# Nanobody mutants against an Activator of Hsp90 ATPase homologue 1/2-like protein

The target is an Activator of Hsp90 ATPase homologue 1/2-like C-terminal domain-containing protein from Rhodobacterales.

Target sequence: MTETILEKSIYLKATPAQVWAYLTDPEKLAVWFHKPSAPLVDGAYEMFGVESGDRLIWGKVLLAEPFLRLHYTFTIAPMGEQVSTVKWQLTEVAGGTNLSLRHEGMPQGVAAFDLTLAMDKGWDDHLARLRASAHSQQAQ

Starting nanobody, numbered sequentially: EVQLVESGGGLVQAGGSLRLSCAASGSFSSKFVMGWYRQAPGKQRVVVASIDSDGAIHYSNSVKGRFTISRDNAKNTVYLQMNSLKPEDTAVYYCWLRDGNQRSYWGQGTQVTVSS

Co-folded model of the target and the binder:
Amino acid sequence: MTETILEKSIYLKATPAQVWAYLTDPEKLAVWFHKPSAPLVDGAYEMFGVESGDRLIWGKVLLAEPFLRLHYTFTIAPMGEQVSTVKWQLTEVAGGTNLSLRHEGMPQGVAAFDLTLAMDKGWDDHLARLRASAHSQQAQ
Amino acid sequence: EVQLVESGGGLVQAGGSLRLSCAASGSFSSKFVMGWYRQAPGKQRVVVASIDSDGAIHYSNSVKGRFTISRDNAKNTVYLQMNSLKPEDTAVYYCWLRDGNQRSYWGQGTQVTVSS
Repeated sequence: MTETILEKSIYLKATPAQVWAYLTDPEKLAVWFHKPSAPLVDGAYEMFGVESGDRLIWGKVLLAEPFLRLHYTFTIAPMGEQVSTVKWQLTEVAGGTNLSLRHEGMPQGVAAFDLTLAMDKGWDDHLARLRASAHSQQAQ
Repeated sequence: EVQLVESGGGLVQAGGSLRLSCAASGSFSSKFVMGWYRQAPGKQRVVVASIDSDGAIHYSNSVKGRFTISRDNAKNTVYLQMNSLKPEDTAVYYCWLRDGNQRSYWGQGTQVTVSS
């Protein structure tokens, strides 16, 4: 049975190290996504809503290759005890960085499709905020 | 080919300090990442700290605030200042370099032992 997989790719006018900071630094994550309690680079993690303070996401970091690749497990309340995996890849290009997302292991079936739609849209919205934040800092 | 030469390991009491250094030779690439991984007995080799050719830095959560990585670009040498050492920092520390083609190179390792 093929798992539901979401893939996204954006280009950022920023170096791989700058993009890495947006993926790992709690203060930068708080701008575009949700805020972890510690840098998202190893160990177990939880992410909190910036305004609500509610725990929204939890998991563990599976791999952190500095400035290149970040993988972590990903669970939110609608997933119950199921665990998905988020995989980020940074690829330097002339003038910037390609940031790729692969979100694997999502719940399947008719009952899970509304969650798939919500996650698909949610990633688009978050990545748009990431792009806007990264480019407003580069506009200087 | 890249060659990495480490120094600075040893035995130290908890709360003490050590400074590791690693010199790289042989590469012409201007873009690379250098740093340290460590491997405690029975555990996997994990990243400790890294610094890229532009000075961007990465630390593991367990060492952030206690360890400082720095680089001397003229000598292609990186340093790891390890302060407030704890017994759980005991490991073999490996110098590491990732080149512009994403190939990794490793030093021979230097033992750091922190006694309580």

All structures and shifts in binding are computed, not measured.

## Ser50→Gly, Asp52→Ser, Tyr59→Thr

In the nanobody's CDR2, Ser50 packs against target Pro66, Asp52 rests on target Phe67, and Tyr59 grazes target Val41. The mutant is predicted to bind more tightly than the starting design and becomes the template.

Gly50 only brushes Phe67, while Ser52 and Thr59 keep their predecessors' contacts. Nanobody Trp96 now meets Pro66, and nanobody Asn61 stops packing on target Pro39. Smaller side chains may let this hydrophobic loop settle closer.

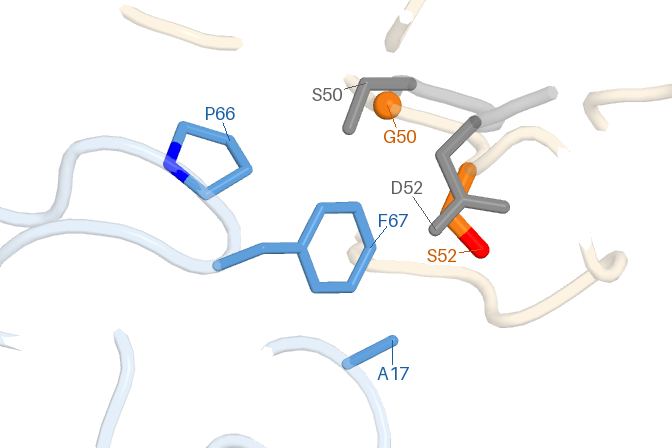
Asp52→Ser and Ser50→Gly near target Ala17, Pro66 and Phe67, with old side chains gray, new ones orange and target residues blue. Here and below, any dashes link polar atoms that lie close in one sampled model; the text counts only contacts that most of the models share.

## Gly50→Val, His58→Trp, Arg98→Ile

Gly50 skims target Phe67. His58 hydrogen-bonds to target Trp20 and packs against Trp20, Val41, Pro66 and Phe67. In CDR3, Arg98 hydrogen-bonds to the target's Pro66 backbone and lies against Leu68. The prediction is far looser binding than the template's.

No reliable pose emerges. Valine and tryptophan may crowd the site, and isoleucine cannot supply arginine's hydrogen bond.

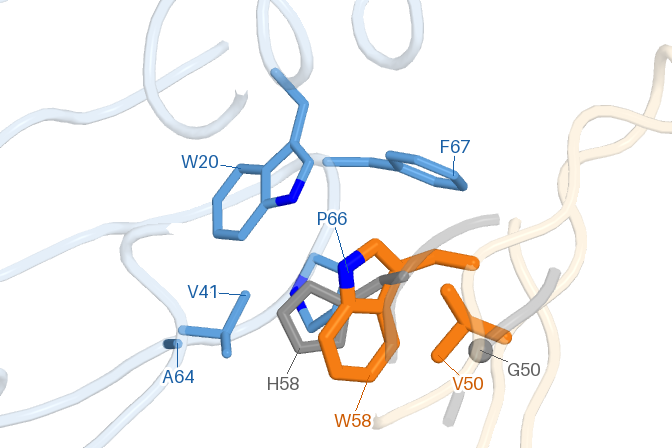
His58→Trp and Gly50→Val with target Trp20, Val41, Pro66 and Phe67.

## Asp54→Glu, Ala56→Arg

In CDR2, Asp54 lightly touches target Thr15 and Ala17, and Ala56 packs against target Phe67. In short, binding is predicted to improve, and this mutant becomes the template.

Glu54 packs against Thr15 and hydrogen-bonds to it, while Arg56 lies along Ala17 and Gln18 in a target helix. Longer side chains plausibly bring this edge of the site within reach, though their contributions cannot be separated.

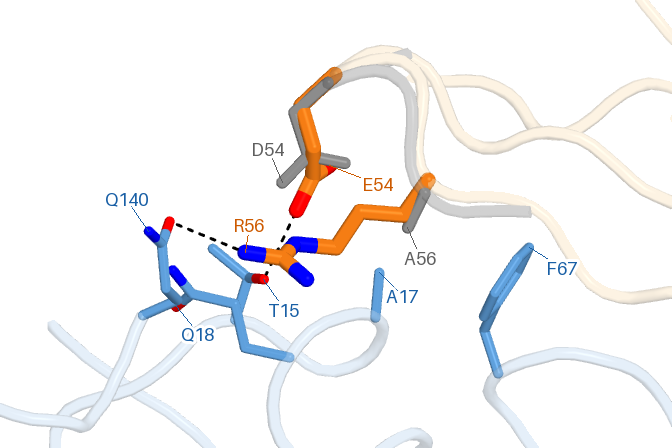
Ala56→Arg and Asp54→Glu with target Thr15, Ala17, Gln18 and Phe67.

## Gly50→Arg, Arg56→Trp

Gly50 has marginal contact with target Phe67, and Arg56 covers target Ala17 and Gln18. This mutant is expected to bind far less tightly than the template.

Its placement is uncertain. Arginine may not fit at position 50, and a rigid indole may follow the helix poorly.

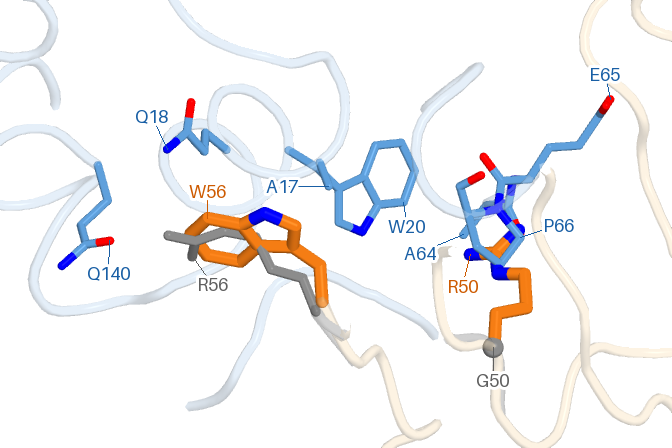
Arg56→Trp and Gly50→Arg, overlaid on the template's pose, near target Ala17, Gln18 and Pro66.

## Thr59→Ile, Arg98→Lys

Thr59 grazes target Val41, and Arg98 engages the target's Pro66 backbone and Leu68. Predicted binding is much looser than the template's.

The complex has no dependable pose. Lysine keeps the charge but lacks the branched guanidinium group, which may matter for the backbone bond. Ile59 could also contribute.

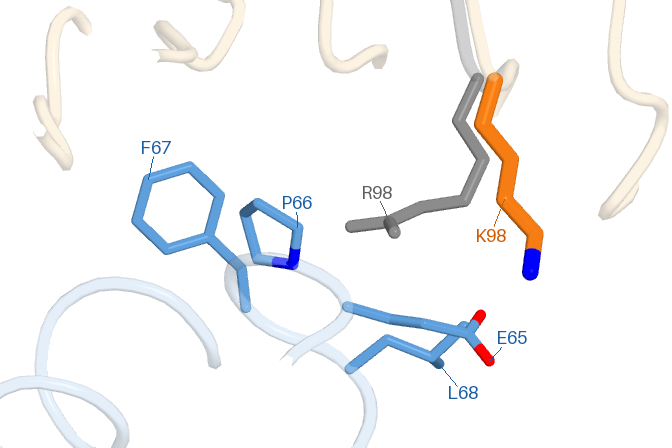
Arg98→Lys, overlaid on the template's pose, near target Pro66, Phe67 and Leu68.

## Glu54→Gln, Arg98→Phe, Gln102→Asn

Glu54 hydrogen-bonds to target Thr15, Arg98 bonds to the target's Pro66 backbone, and both Arg98 and CDR3 neighbor Gln102 rest on target Leu68. The computed result is far worse binding.

No pose is well supported. Phenylalanine cannot donate the bond to Pro66, which may outweigh the milder losses of charge at 54 and length at 102.

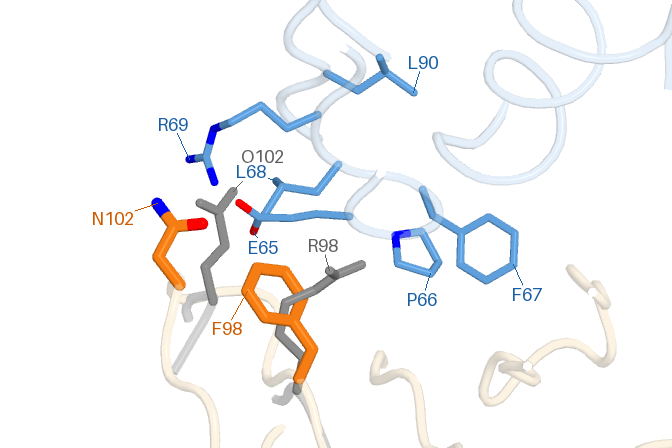
Arg98→Phe and Gln102→Asn, overlaid on the template's pose, near target Pro66 and Leu68.

## Ile51→Leu, Ser52→Arg, Ile57→Leu

Both CDR2 isoleucines skim target Phe67, and Ser52 packs against it. The model expects much weaker binding than for the template.

It finds no convincing arrangement. The leucines are conservative, so a bulky, charged Arg52 beside the aromatic ring is the likelier cause.

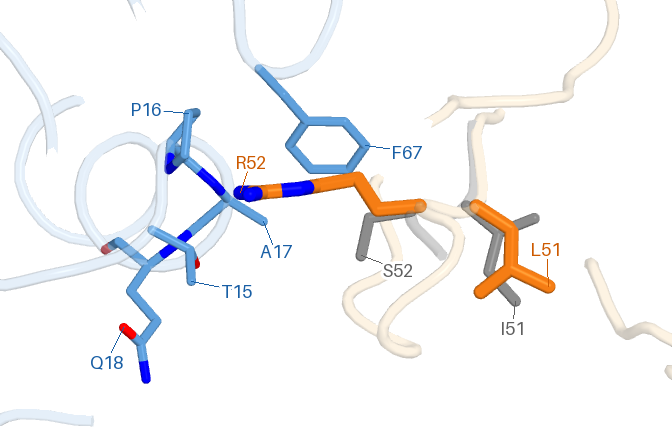
Ser52→Arg and Ile51→Leu, overlaid on the template's pose, near target Ala17 and Phe67.

## Arg56→Asp, Trp96→Phe

Arg56 lies along target Ala17 and Gln18, and Trp96 in CDR3 packs against target Pro66. The mutant is predicted to be far looser than the template.

Asp56 touches Ala17 and Phe67 but not Gln18, Phe96 makes no stable contact, and nanobody Glu54 loses its hydrogen bond and packing with target Thr15. Both replacements may be too short, and Asp56 may repel Glu54.

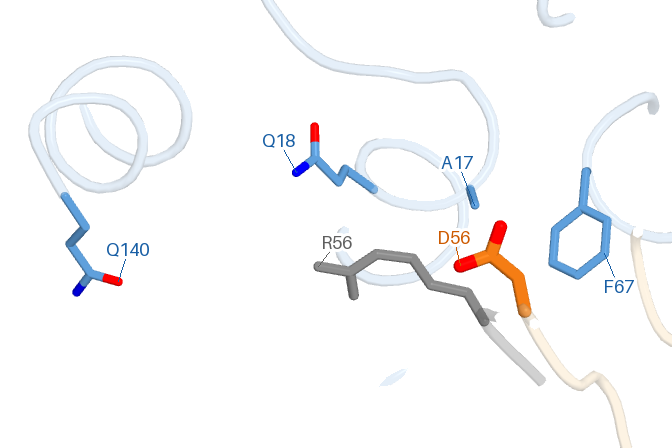
Arg56→Asp with target Ala17, Gln18 and Phe67.

## Ile51→Asn, Ile57→Val

Both isoleucines sit at the fringe of target Phe67. Here the prediction is worse binding than the template's.

The replacements brush Phe67 just as before, so the contacts do not explain the decline. A polar residue at 51 might weaken the internal packing that supports CDR2.

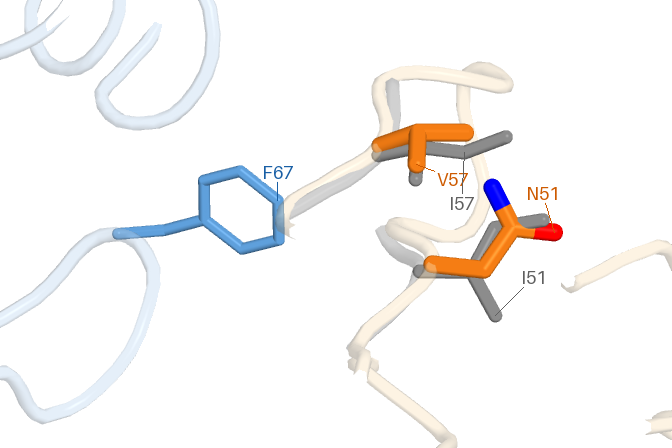
Ile51→Asn and Ile57→Val beside target Phe67.

## Ile51→Phe, Arg56→Tyr, Arg98→Tyr

Ile51 grazes target Phe67, Arg56 meets target Ala17 and Gln18, and Arg98 holds the target's Pro66 backbone and Leu68. The mutant is expected to bind far less tightly.

Phe51 remains marginal, Tyr56 trades Gln18 for Phe67, and Tyr98 keeps Leu68 without the backbone bond. Nanobody Glu54 also loses its bond to target Thr15. Aromatic packing apparently does not compensate for these polar contacts.

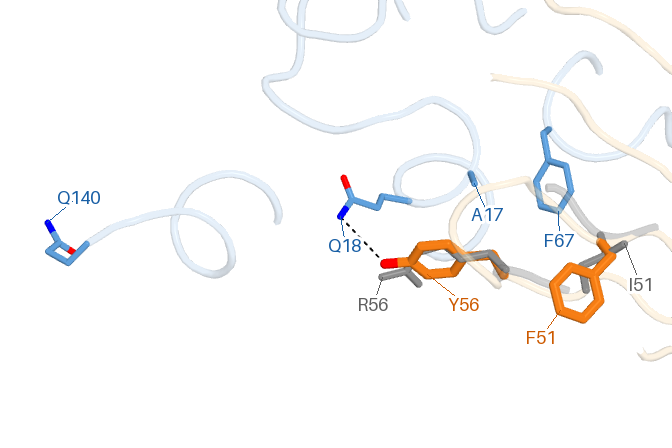
Arg56→Tyr and Ile51→Phe with target Ala17, Gln18 and Phe67.

## Gly50→Val, Ile51→Trp, Ser52→Leu

Ser52 packs against target Phe67, which Gly50 and Ile51 only brush. Modelled binding is much looser than the template's.

No trustworthy pose results. Enlarging three consecutive residues probably crowds the ring or distorts CDR2.

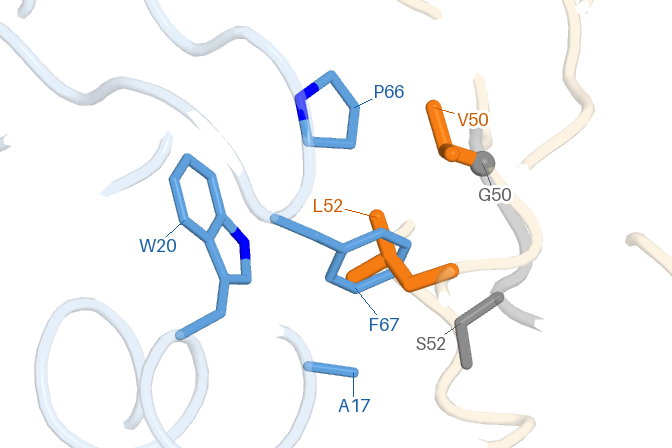
Ser52→Leu and Gly50→Val, overlaid on the template's pose, near target Pro66 and Phe67.

## His58→Tyr, Arg98→Ser

His58 bonds to target Trp20 amid Val41, Pro66 and Phe67, while Arg98 reaches the target's Pro66 backbone and Leu68. The predicted outcome is far worse binding.

The pose is unresolved. Tyrosine may not reproduce histidine's bonding geometry, and serine is probably too short to replace arginine.

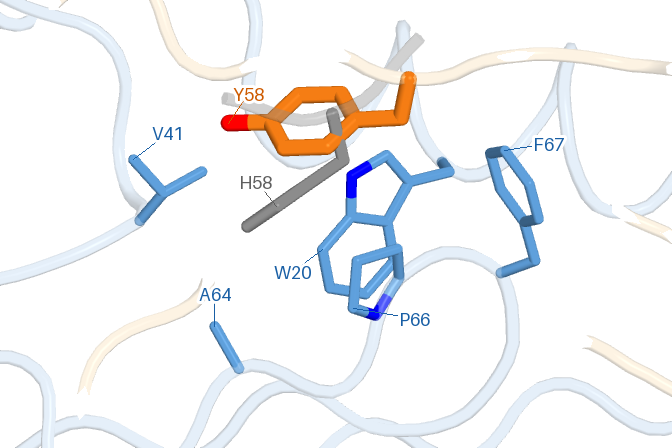
His58→Tyr with target Trp20, Val41, Pro66 and Phe67.

## Ser52→Gly, Glu54→Arg, Arg56→Lys

Ser52 contacts target Phe67, Glu54 bonds to target Thr15, and Arg56 packs along target Ala17 and Gln18. The model predicts much weaker binding than the template's.

It cannot place the mutant with confidence. Charge reversal at 54 may break the Thr15 bond, and glycine may loosen the loop.

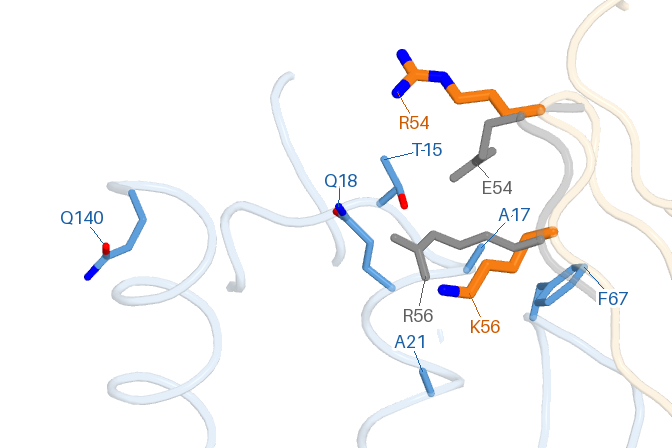
Arg56→Lys and Glu54→Arg with target Thr15, Ala17 and Gln18.

## Lys31→Val, Arg56→Ala, Asn101→Ser

Lys31 in CDR1 forms a salt bridge with target Glu92, Arg56 rests on target Ala17 and Gln18, and Asn101 in CDR3 has no stable contact. This mutant is predicted to be looser than the template.

Val31 and Ser101 make no lasting contact, and Ala56 returns to target Phe67. Nanobody Phe32 gains packing on target Pro16, Phe67 and Leu68, but nanobody Arg98 loses its bond to the target's Pro66 backbone. The new packing seems not to offset the losses.

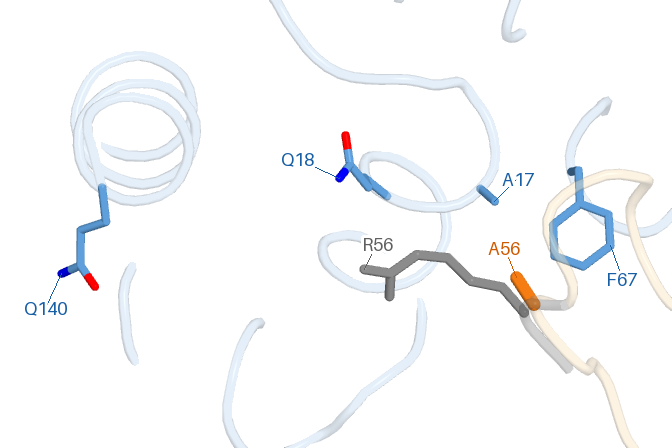
Arg56→Ala with target Ala17, Gln18 and Phe67.

## Gly50→Ile, Glu54→His, Arg56→His

Gly50 skims target Phe67, while Glu54 and Arg56 engage target Thr15, Ala17 and Gln18. The computed outcome is far worse binding.

No credible pose appears. Isoleucine may overfill position 50, and the histidines may lack the reach of the residues they replace.

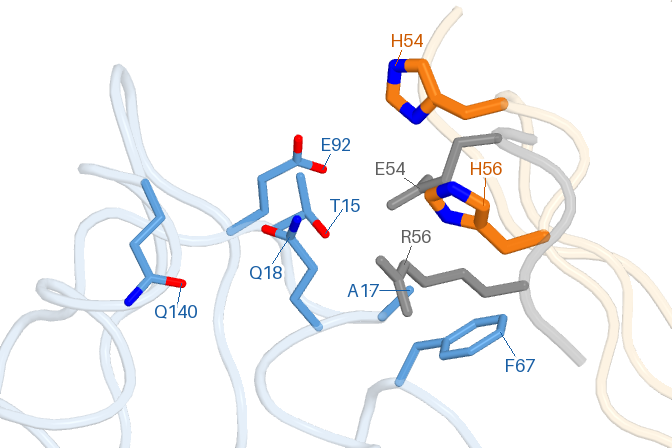
Arg56→His and Glu54→His with target Thr15, Ala17 and Gln18.

## Ser52→Leu, Glu54→Ala, Arg56→Ala

Ser52 rests on target Phe67, Glu54 on target Thr15, and Arg56 on target Ala17 and Gln18. The mutant is expected to bind far less tightly than the template.

Its position is indeterminate. Earlier designs hold a pose with Ala56, which points toward bulk at 52 or the missing carboxylate at 54.

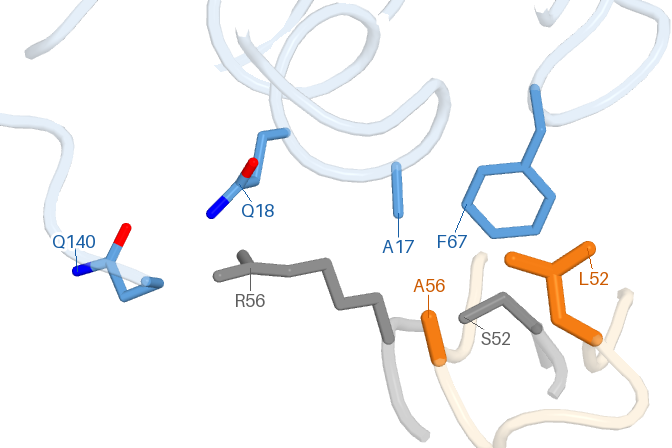
Arg56→Ala and Ser52→Leu with target Ala17, Gln18 and Phe67.

## Gly50→Ser, Ser52→Leu, Gly100→Gln

Gly50 grazes target Phe67, Ser52 packs against it, and Gly100 in CDR3 makes no steady contact. Predicted binding is much looser than the template's.

No reliable pose forms. The starting design accommodates Ser50, whereas every mutant carrying Leu52 loses its pose. Leucine is thus the stronger suspect, although Gln100 could alter the CDR3 backbone.

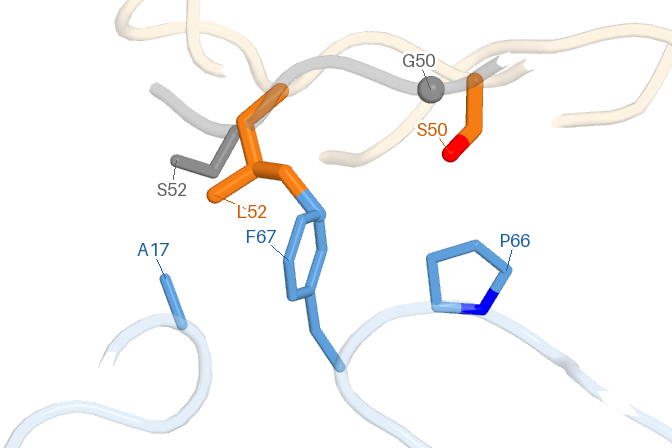
Ser52→Leu and Gly50→Ser with target Ala17, Pro66 and Phe67.

## The final design and the target's preferences

The best design carries Ser50→Gly, Asp52→Ser, Asp54→Glu, Ala56→Arg and Tyr59→Thr. It has a confidently modelled interface and is predicted to bind far better than the starting nanobody.

Final sequence: EVQLVESGGGLVQAGGSLRLSCAASGSFSSKFVMGWYRQAPGKQRVVVAGISSEGRIHTSNSVKGRFTISRDNAKNTVYLQMNSLKPEDTAVYYCWLRDGNQRSYWGQGTQVTVSS

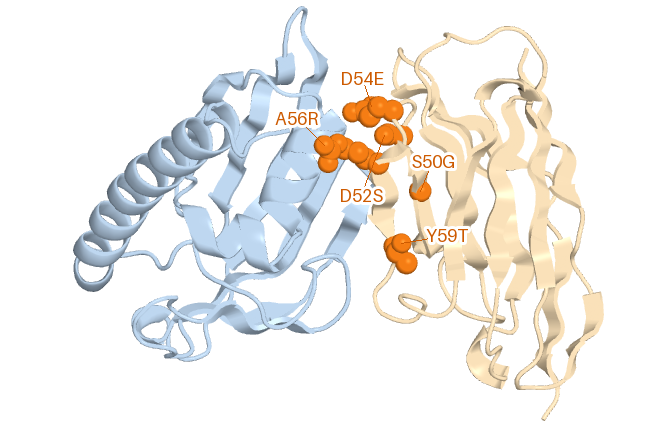
The final complex, with the target pale blue, the nanobody pale orange and side chains that differ from the start as orange spheres.

The interface centers on the target's Pro66–Phe67–Leu68 loop. Nanobody Val47 and Trp96 pack against Pro66, Val33 and Ser52 against Phe67, and Arg98 and Gln102 against Leu68. Beside this loop, the predictions favor small nanobody residues, glycine at 50 and serine at 52. They also favor keeping His58, which combines packing with a hydrogen bond to target Trp20, and Arg98, which bonds to the loop's backbone.

Around this center, the predictions favor long, charged nanobody side chains: Glu54 for target Thr15, Arg56 for target Ala17 and Gln18, and Lys31 for target Glu92. Framework Asn61, never varied, hydrogen-bonds to target Asp42 and the Pro39 backbone.

The predictions argue against bulk at nanobody positions 50 and 52, larger rings at 58, shortening Trp96, and replacing Arg98, even with lysine. Because every mutant combines changes, these preferences are inferred from patterns, and no single change is tested alone.